The target is a 4Fe-4S ferredoxin-type domain-containing protein, possibly represented here by a single domain. Its binding site is formed mainly by loops and helices, with acidic side chains lying among hydrophobic patches.

Target sequence: MRVDGTFIGVQVDDAAAQDGAIAAKLTEVCPVDIFADAGGTVQVVEGNVDECVLCRLCMDATPAGTVTILKLYDDEATLA

Starting antibody Fv: VH: QVQLKQSDAELVKPGASVKISCKASGYTYTILLMHWVKQKPEQGLDWIGYIGLYFGLAKYNEKFKDKVTLTADKSSSTASMHLNSLTSEDSAVYFCKRRAKGGAYWGQGTTLTVSS VL: DILMTQSHKFMSTSVGDRVSITCKASQDILPLLAWYQQKPGRSPKVLIYSASKRATGVPDRFTGSGSGTDFTLTISNVQSEDLTDYFCQQIYVTPTTFGVGTKLELK

Predicted structure:
């Protein structure tokens, strides 16, 4: 799944998005509530996407490839 | 600790323009959004929009896009809101606000009075 | 836009009582709701975020509950300093929107 704000794009692997443990973890670690647990699935909260502070907490807390952060202002470069 | 200090109250005439500022201190080097909110006593709170302090890019509530221009000065850590073509409908308290873990930090508010 | 409705503009209570303030969203907002306290002439202070999480330094007599469209702020053992204004905000979509507030008054 992918949800874009003005400055930031958030991408979550479709299979991982259906994993209740992933949903709980992402909701826990994001300091600005970009992720919500919608009945055991990941929801990316569009109104909060641009609040991203590029902290990597969501990427570091989940398996590689689960979450990708895109800098839309920088030609969609991914957050390394 | 993030602190937000807003410019002083303004008394202005209809048709004029005004600039309200919000200086952030204690913020770090990442992308930081500054939100603006209008409060009228009987009409409650309206979200105006936000601006990123690093890149100066703004998002507006459609309701305010022709009234408000948001700017940012990274070197002084200051966000500013410019209101044009003032009418009595613009008389309100204006807040800057920043999201943070465990809630939000609000500026002290700036009272704008538009009076002939 | 999402309409946030607080059904009571005023509520009367006594010190030591338990009071519940409600907020209803016009559509599902998950638990993405904040509760604020505002004293006259002051800026808002966050009490509750994510519908039920208490903000730092907020006394545990303040509790939030609800998800979806129906949300409640409960104040147990009301103190005299709690007799002020309370409002909700949805943080689900832009434009983020606010309830008009509930003023808690001495009975």
């Amino acid at each position: 799944m992918r949800v874009d704000g003005t400055f930031i794009g958030v991408q979550v692997d479709d299979a991982a998005a259906q994993d209740g443990a992933i949903a709980a973890k992402l909701t826990e670690v994001c300091p600005v509530d970009i992720f919500a647990d919608a009945g055991g699935t990941v929801q990316v909260v569009e109104g909060n996407v641009d609040e991203c502070v590029l902290c990597r907490l969501c990427m570091d807390a989940t398996p590689a490839g689960t979450v990708t952060i895109l800098k839309l202002y920088d030609d969609e470069a991914t957050l390394a | 600790q993030v602190q937000l200090k807003q410019s002083d109250a303004e008394l202005v005439k209809p048709g004029a323009s005004v600039k309200i500022s919000c200086k952030a201190s204690g913020y770090t080097y990442t992308i930081l959004l500054m939100h603006w909110v209008k409060q009228k006593p009987e009409q409650g709170l309206d979200w105006i929009g936000y601006i990123g302090l690093y890149f100066g890019l703004a998002k507006y509530n459609e309701k305010f896009k022709d009234k408000v221009t948001l700017t940012a000065d990274k070197s002084s850590s200051t966000a500013s809101m410019h209101l044009n073509s003032l009418t009595s409908e613009d008389s309100a308290v204006y807040f800057c606000k920043r999201r943070a873990k465990g809630g939000a930090y609000w500026g002290q508010g700036t009272t704008l009075t538009v009076s002939s | 836009d999402i309409l946030m409705t607080q059904s009571h503009k005023f509520m009367s209570t006594s010190v030591g009582d338990r009071v519940s303030i409600t907020c209803k969203a016009s559509q599902d907002i998950l638990p993405l709701l904040a509760w604020y306290q505002q004293k006259p002439g002051r800026s808002p202070k966050v009490l509750i975020y994510s519908a039920s999480k208490r903000a730092t330094g907020v006394p545990d007599r303040f509790t939030g509950s609800g998800s979806g469209t129906d949300f409640t702020l409960t104040i147990s053992n009301v103190q005299s300093e709690d007799l002020t204004d309370y409002f909700c905000q949805q943080i689900y979509v832009t434009p983020t929107t606010f309830g008009v507030g509930t003023k808690l008054e001495l009975k």

Binder residues are labelled HC (heavy chain) or LC (light chain) and numbered sequentially along each chain; unlabelled residues belong to the target. All structures and binding outcomes are computed, and none has been tested experimentally. Each round modifies the baseline, the best design up to that point.

## Round 1: HC position 52

HC G52L replaces a CDR-H2 glycine that has no steady target contact. The net result is improved predicted binding, and the substitution is kept. The leucine packs on Phe7, probably filling space that glycine left empty. HC Tyr29 also gains contact with Pro31 and Val53, and HC Leu57 with Tyr73.

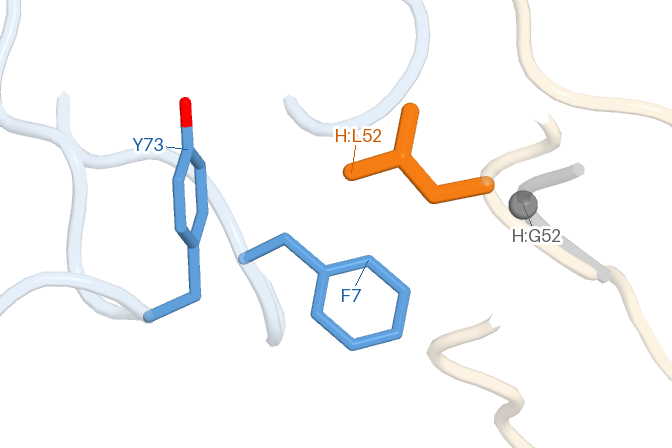
HC G52L near Phe7 and Tyr73, with the old side chain gray, the new one orange and target residues blue. In every panel, a dashed line is a polar contact in that particular model; some don't hold up in repeat predictions, and the text doesn't count them.

## Round 2: LC positions 91 and 94

LC I91T + T94I alters CDR-L3, where LC Ile91 grazes Val45, Gly47 and Asn48 and LC Thr94 has no stable contact. Judged against the baseline, the pair confers improved predicted binding and is carried forward. LC Thr91 keeps the same light contacts and LC Ile94 just reaches Gly47, differences too small to explain the gain.

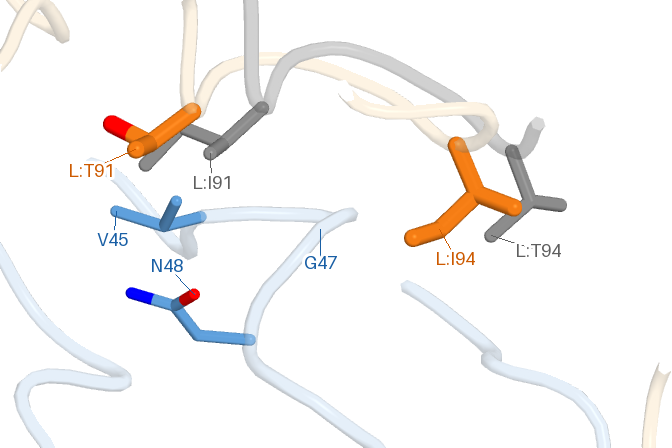
LC I91T + T94I with Val45, Gly47 and Asn48.

## Round 3: HC positions 99 and 100

HC R99V + A100G changes CDR-H3. HC Arg99 packs on Val32, Asn48 and Glu51, hydrogen-bonds to Asn48 and forms a salt bridge with Asp33; HC Ala100 brushes Pro31 and Asp33. The variant's modelled hold is far looser, and the baseline stands. HC Val99 retains only Glu51, and the HC Gly102 backbone loses its hydrogen bond to Asp33. Removing positive charge from this acidic patch is a likely cause, although the added glycine may contribute.

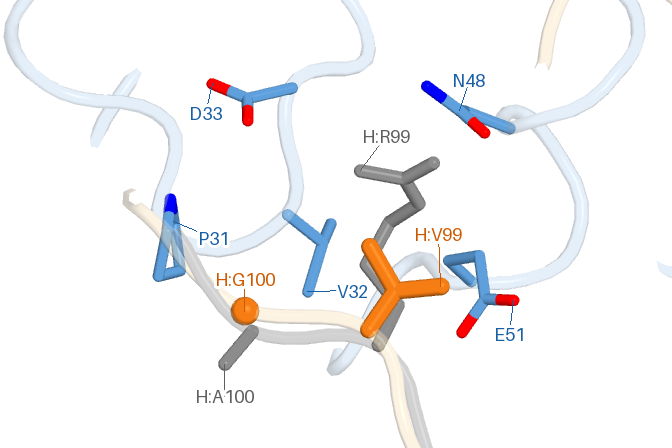
HC R99V + A100G with Pro31, Val32, Asp33, Asn48 and Glu51.

## Round 4: HC positions 33, 59 and 102

In HC L33Y + K59S + G102Q, the original leucine packs on Phe7, Asp50 and Glu51, the lysine hydrogen-bonds to Thr6, and the glycine backbone bonds to Asp33. This variant is predicted to bind much worse and is discarded. No reliable binding geometry emerges, so the damage cannot be traced to any one substitution.

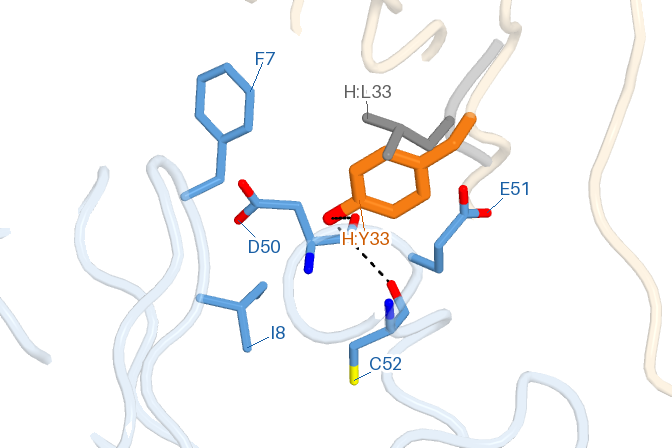
HC L33Y with Phe7, Asp50 and Glu51.

## Round 5: HC position 33 and LC position 30

HC L33F + LC L30F replaces the leucine against Phe7, Asp50 and Glu51 and another at the edge of Gln43. The predicted interaction suffers severely, and the pair is dropped. Again the complex cannot be modelled with confidence. Both this round and the previous one put a ring at HC position 33, suggesting limited room there, though neither isolates it.

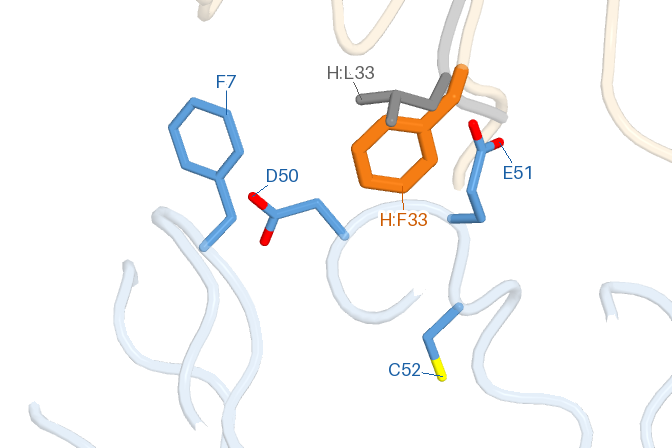
HC L33F with Phe7, Asp50 and Glu51.

## Round 6: HC position 52

HC L52F enlarges the leucine resting on Phe7. Predicted binding strength persists at about the same level, so leucine stays. The ring additionally reaches Ile8 and Asp50, and HC Lys59 now packs on Phe7, but HC Leu33 no longer does. The gains and the loss may cancel.

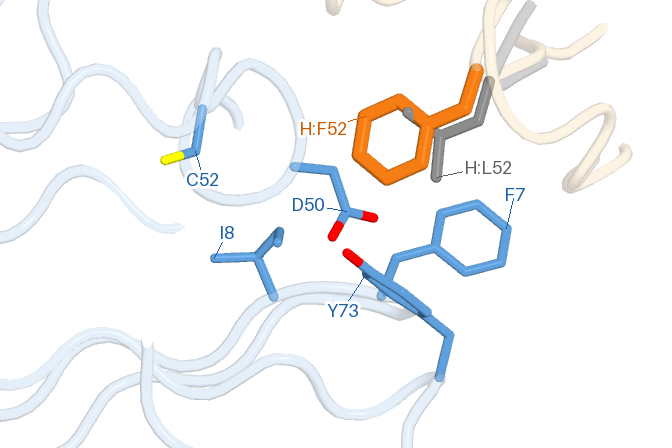
HC L52F with Phe7, Ile8 and Asp50.

## Round 7: LC positions 31 and 32

LC P31R + L32Q changes a CDR-L1 proline without steady contact and a leucine that packs on Val45. Overall, predicted binding improves, and both are adopted. The glutamine still packs on Val45 and the arginine finds no lasting partner, while HC Ile31 gains Leu54 and HC Lys101 packs on Asp33. A subtle repositioning or a better charge match to the acidic target could be responsible.

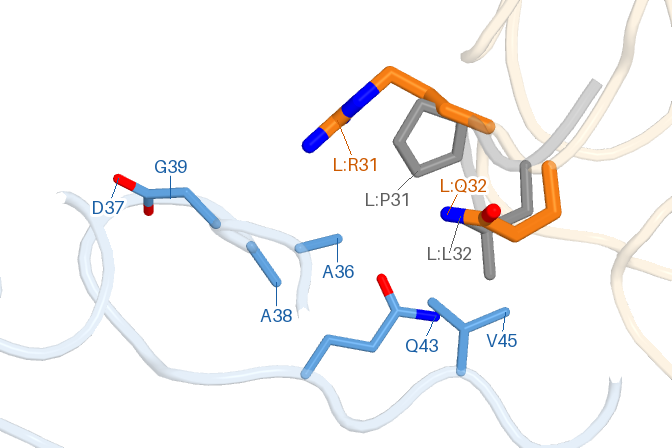
LC P31R + L32Q with Ala36, Gln43 and Val45.

## Round 8: LC position 92

LC Y92Q replaces a tyrosine now held only by a backbone-to-backbone hydrogen bond with Gly47. Relative to the baseline, it confers better predicted binding and is retained. Glutamine preserves that bond and adds one to Gln43, although HC Lys101 stops packing on Asp33. The flexible amide, both a donor and an acceptor, probably pairs with Gln43 more readily than tyrosine does.

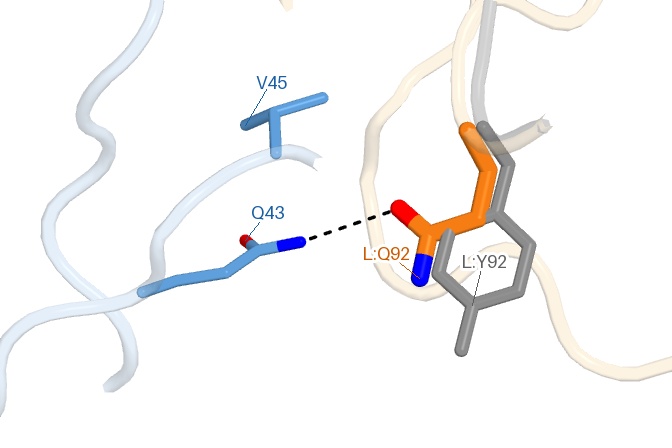
LC Y92Q with Gln43 and Val45.

## Round 9: HC positions 30, 31 and 55

HC T30P + I31L + F55L involves a threonine with no regular contact, an isoleucine on Val53 and Leu54, and a phenylalanine on Tyr73. The variant's predicted hold is firmer, making it the new baseline. The proline packs on Leu54 and both leucines keep their predecessors' partners, while HC Tyr29 loses Pro31. Fuller coverage of the hydrophobic Val53–Leu54 patch may help, but the individual contributions are unresolved.

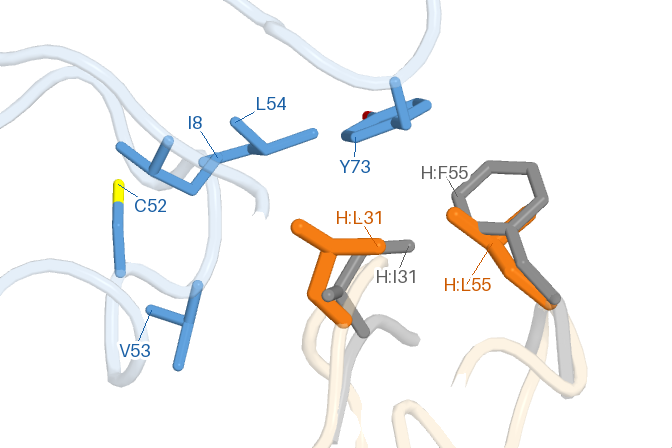
HC I31L + F55L with Val53, Leu54 and Tyr73.

## Round 10: HC position 30 and LC position 94

HC P30L + LC I94V exchanges the proline on Leu54 and the isoleucine skimming Gly47. The variant is expected to bind about as well, and the baseline is unchanged. The leucine also packs on Leu54 and the valine sits closer against Gly47, suggesting that both positions accept more than one nonpolar shape.

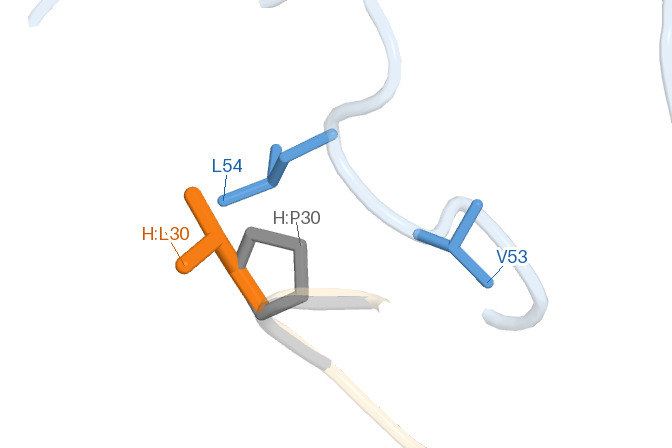
HC P30L with Val53 and Leu54.

## Round 11: HC position 102

HC G102V adds a side chain where the backbone hydrogen-bonds to Asp33. The modelled interaction suffers, so glycine remains. Valine makes no steady target contact; its branching probably disfavors the loop conformation that the bond requires.

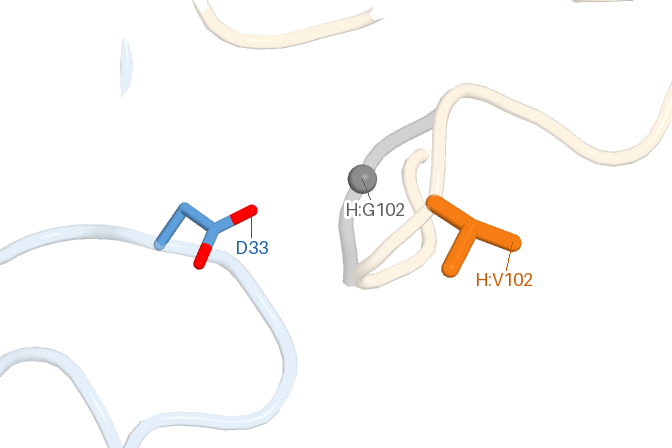
HC G102V with Asp33.

## Round 12: HC position 58

HC A58H replaces an alanine in marginal contact with Phe7. Computed binding strength is essentially unchanged, and the substitution is not kept. Histidine touches Phe7 just as lightly, consistent with a peripheral position.

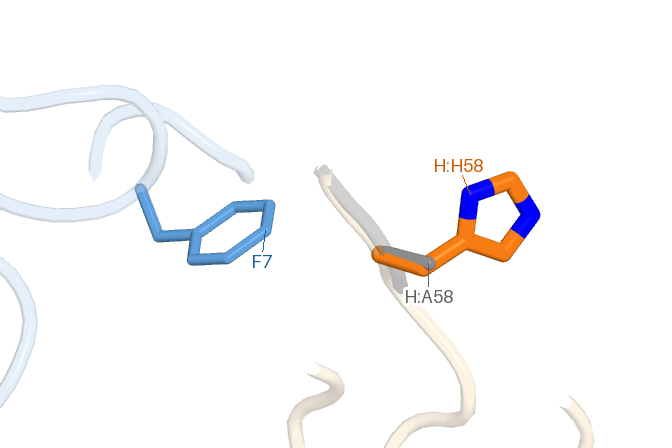
HC A58H with Phe7.

## Round 13: LC positions 30 and 91

LC L30N + T91D alters a leucine grazing Gln43 and a threonine grazing Val45, Gly47 and Asn48. On balance, predicted binding is unaffected, and the baseline stands. The contacts remain equally faint, which may explain why even an added negative charge is tolerated.

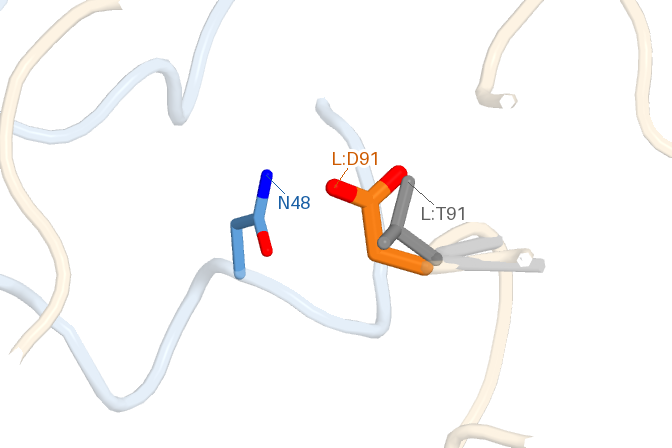
LC T91D with Asn48.

## Round 14: HC position 58 and LC position 32

HC A58V + LC Q32Y replaces the alanine bordering Phe7 and the glutamine on Val45. Against the baseline, the pair confers greatly diminished predicted binding and is rejected. Neither new residue holds a target contact, LC Gln92 loses its bond to Gln43, and HC Tyr50 stops packing on Asp50. Losses in both chains suggest a shift of the whole binder.

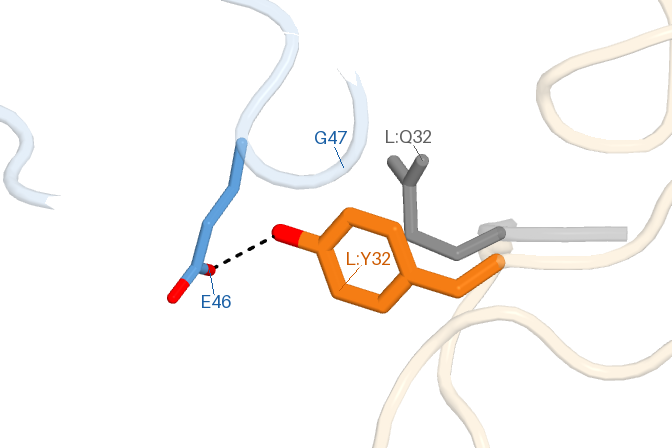
LC Q32Y with Glu46 and Gly47, the earlier binder superposed on the new pose.

## Round 15: HC positions 50, 57 and 99

HC Y50D + L57Y + R99G changes three contact residues. The tyrosine packs on Phe7 and Asp50 and hydrogen-bonds to the latter, the leucine spans Phe7 and Tyr73, and the arginine lies on Val32, Asn48 and Glu51 while pairing with Asp33. The predicted hold is looser, and the variant is set aside. HC Asp50 only brushes Phe7, HC Tyr57 keeps both partners, and HC Gly99 offers just a backbone bond to Glu51. Lost packing and poorer charge complementarity probably outweigh a new salt bridge from HC Lys59 to the target's Asp50.

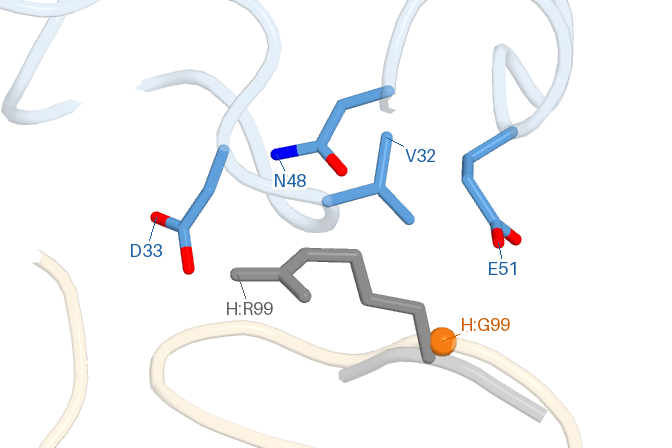
HC R99G with Val32, Asp33, Asn48 and Glu51.

## Round 16: LC position 32

LC Q32Y alone replaces the glutamine packed on Val45. The variant is predicted to bind far worse and is not retained. Tyrosine packs on Val45 and hydrogen-bonds to Gln43, yet the LC Gln92–Gln43 bond and the packing of HC Tyr50 on Asp50 vanish, as in round 14. This substitution therefore suffices for a large loss, perhaps because the ring displaces better contacts.

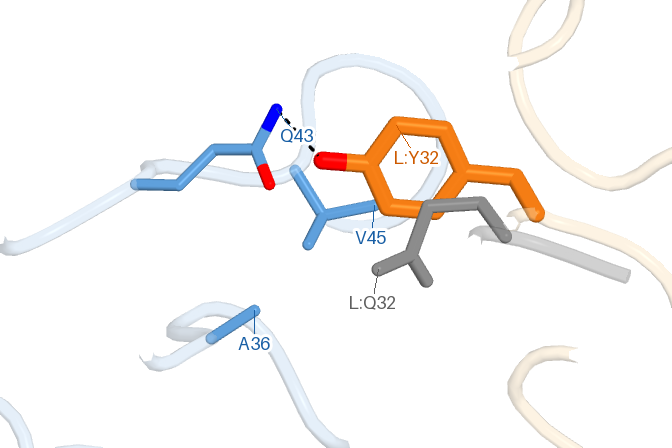
LC Q32Y with Ala36, Gln43 and Val45.

## Round 17: HC positions 31 and 33

HC L31I + L33N replaces one leucine on Val53 and Leu54 and another on Phe7, Asp50 and Glu51. The predicted interaction suffers, and the baseline is kept. The isoleucine adds Cys52; the asparagine keeps Glu51 and bonds to the Asp50 backbone but loses Phe7. Burying a polar group in place of leucine is a plausible cause, though not an isolated one.

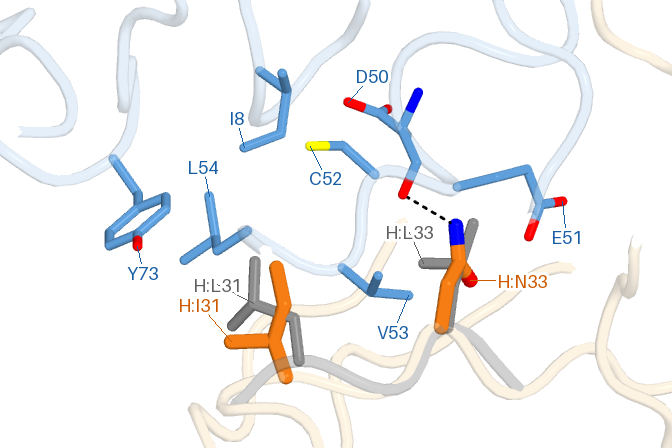
HC L31I + L33N with Asp50, Glu51, Cys52, Val53 and Leu54.

## What the predictions favor

The best design is that of round 9, combining HC T30P + I31L + G52L + F55L with LC P31R + L32Q + I91T + Y92Q + T94I. Its interface is confidently modelled, and its predicted binding is far better than that of the starting antibody.

Final sequence: VH: QVQLKQSDAELVKPGASVKISCKASGYTYPLLLMHWVKQKPEQGLDWIGYILLYLGLAKYNEKFKDKVTLTADKSSSTASMHLNSLTSEDSAVYFCKRRAKGGAYWGQGTTLTVSS VL: DILMTQSHKFMSTSVGDRVSITCKASQDILRQLAWYQQKPGRSPKVLIYSASKRATGVPDRFTGSGSGTDFTLTISNVQSEDLTDYFCQQTQVIPTTFGVGTKLELK

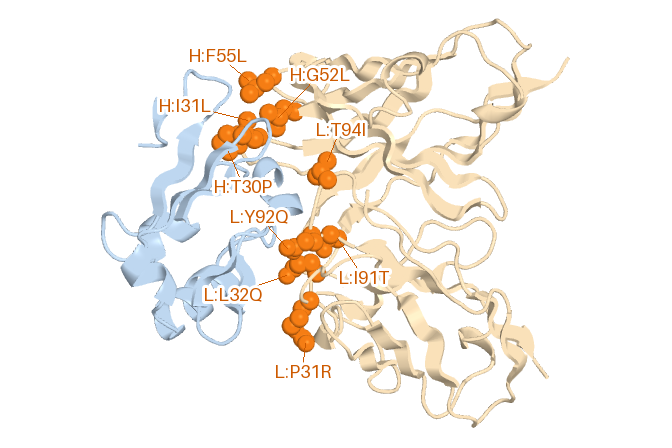
The final complex, with the target pale blue, the binder pale orange and side chains differing from the start as orange spheres.

The predictions favor nonpolar coverage of Phe7, Tyr73, Val53 and Leu54, supplied by leucines at HC positions 31, 33, 52, 55 and 57 together with HC Tyr29 and HC Pro30. The acidic residues call for cations and hydrogen-bond donors: HC Arg99, HC Lys101 and the HC Gly102 backbone at Asp33, HC Tyr50 at Asp50, and HC His35 at Glu51. In the light chain, glutamine suits position 32 against Val45 and position 92 against Gln43 and Gly47.

The clearest substitutions to avoid are tyrosine at LC position 32 and valine at HC position 102. Variants that replace HC Leu33 or HC Arg99 also consistently fare worse, though always alongside other changes. Extra contacts appear to offer little when they displace existing ones.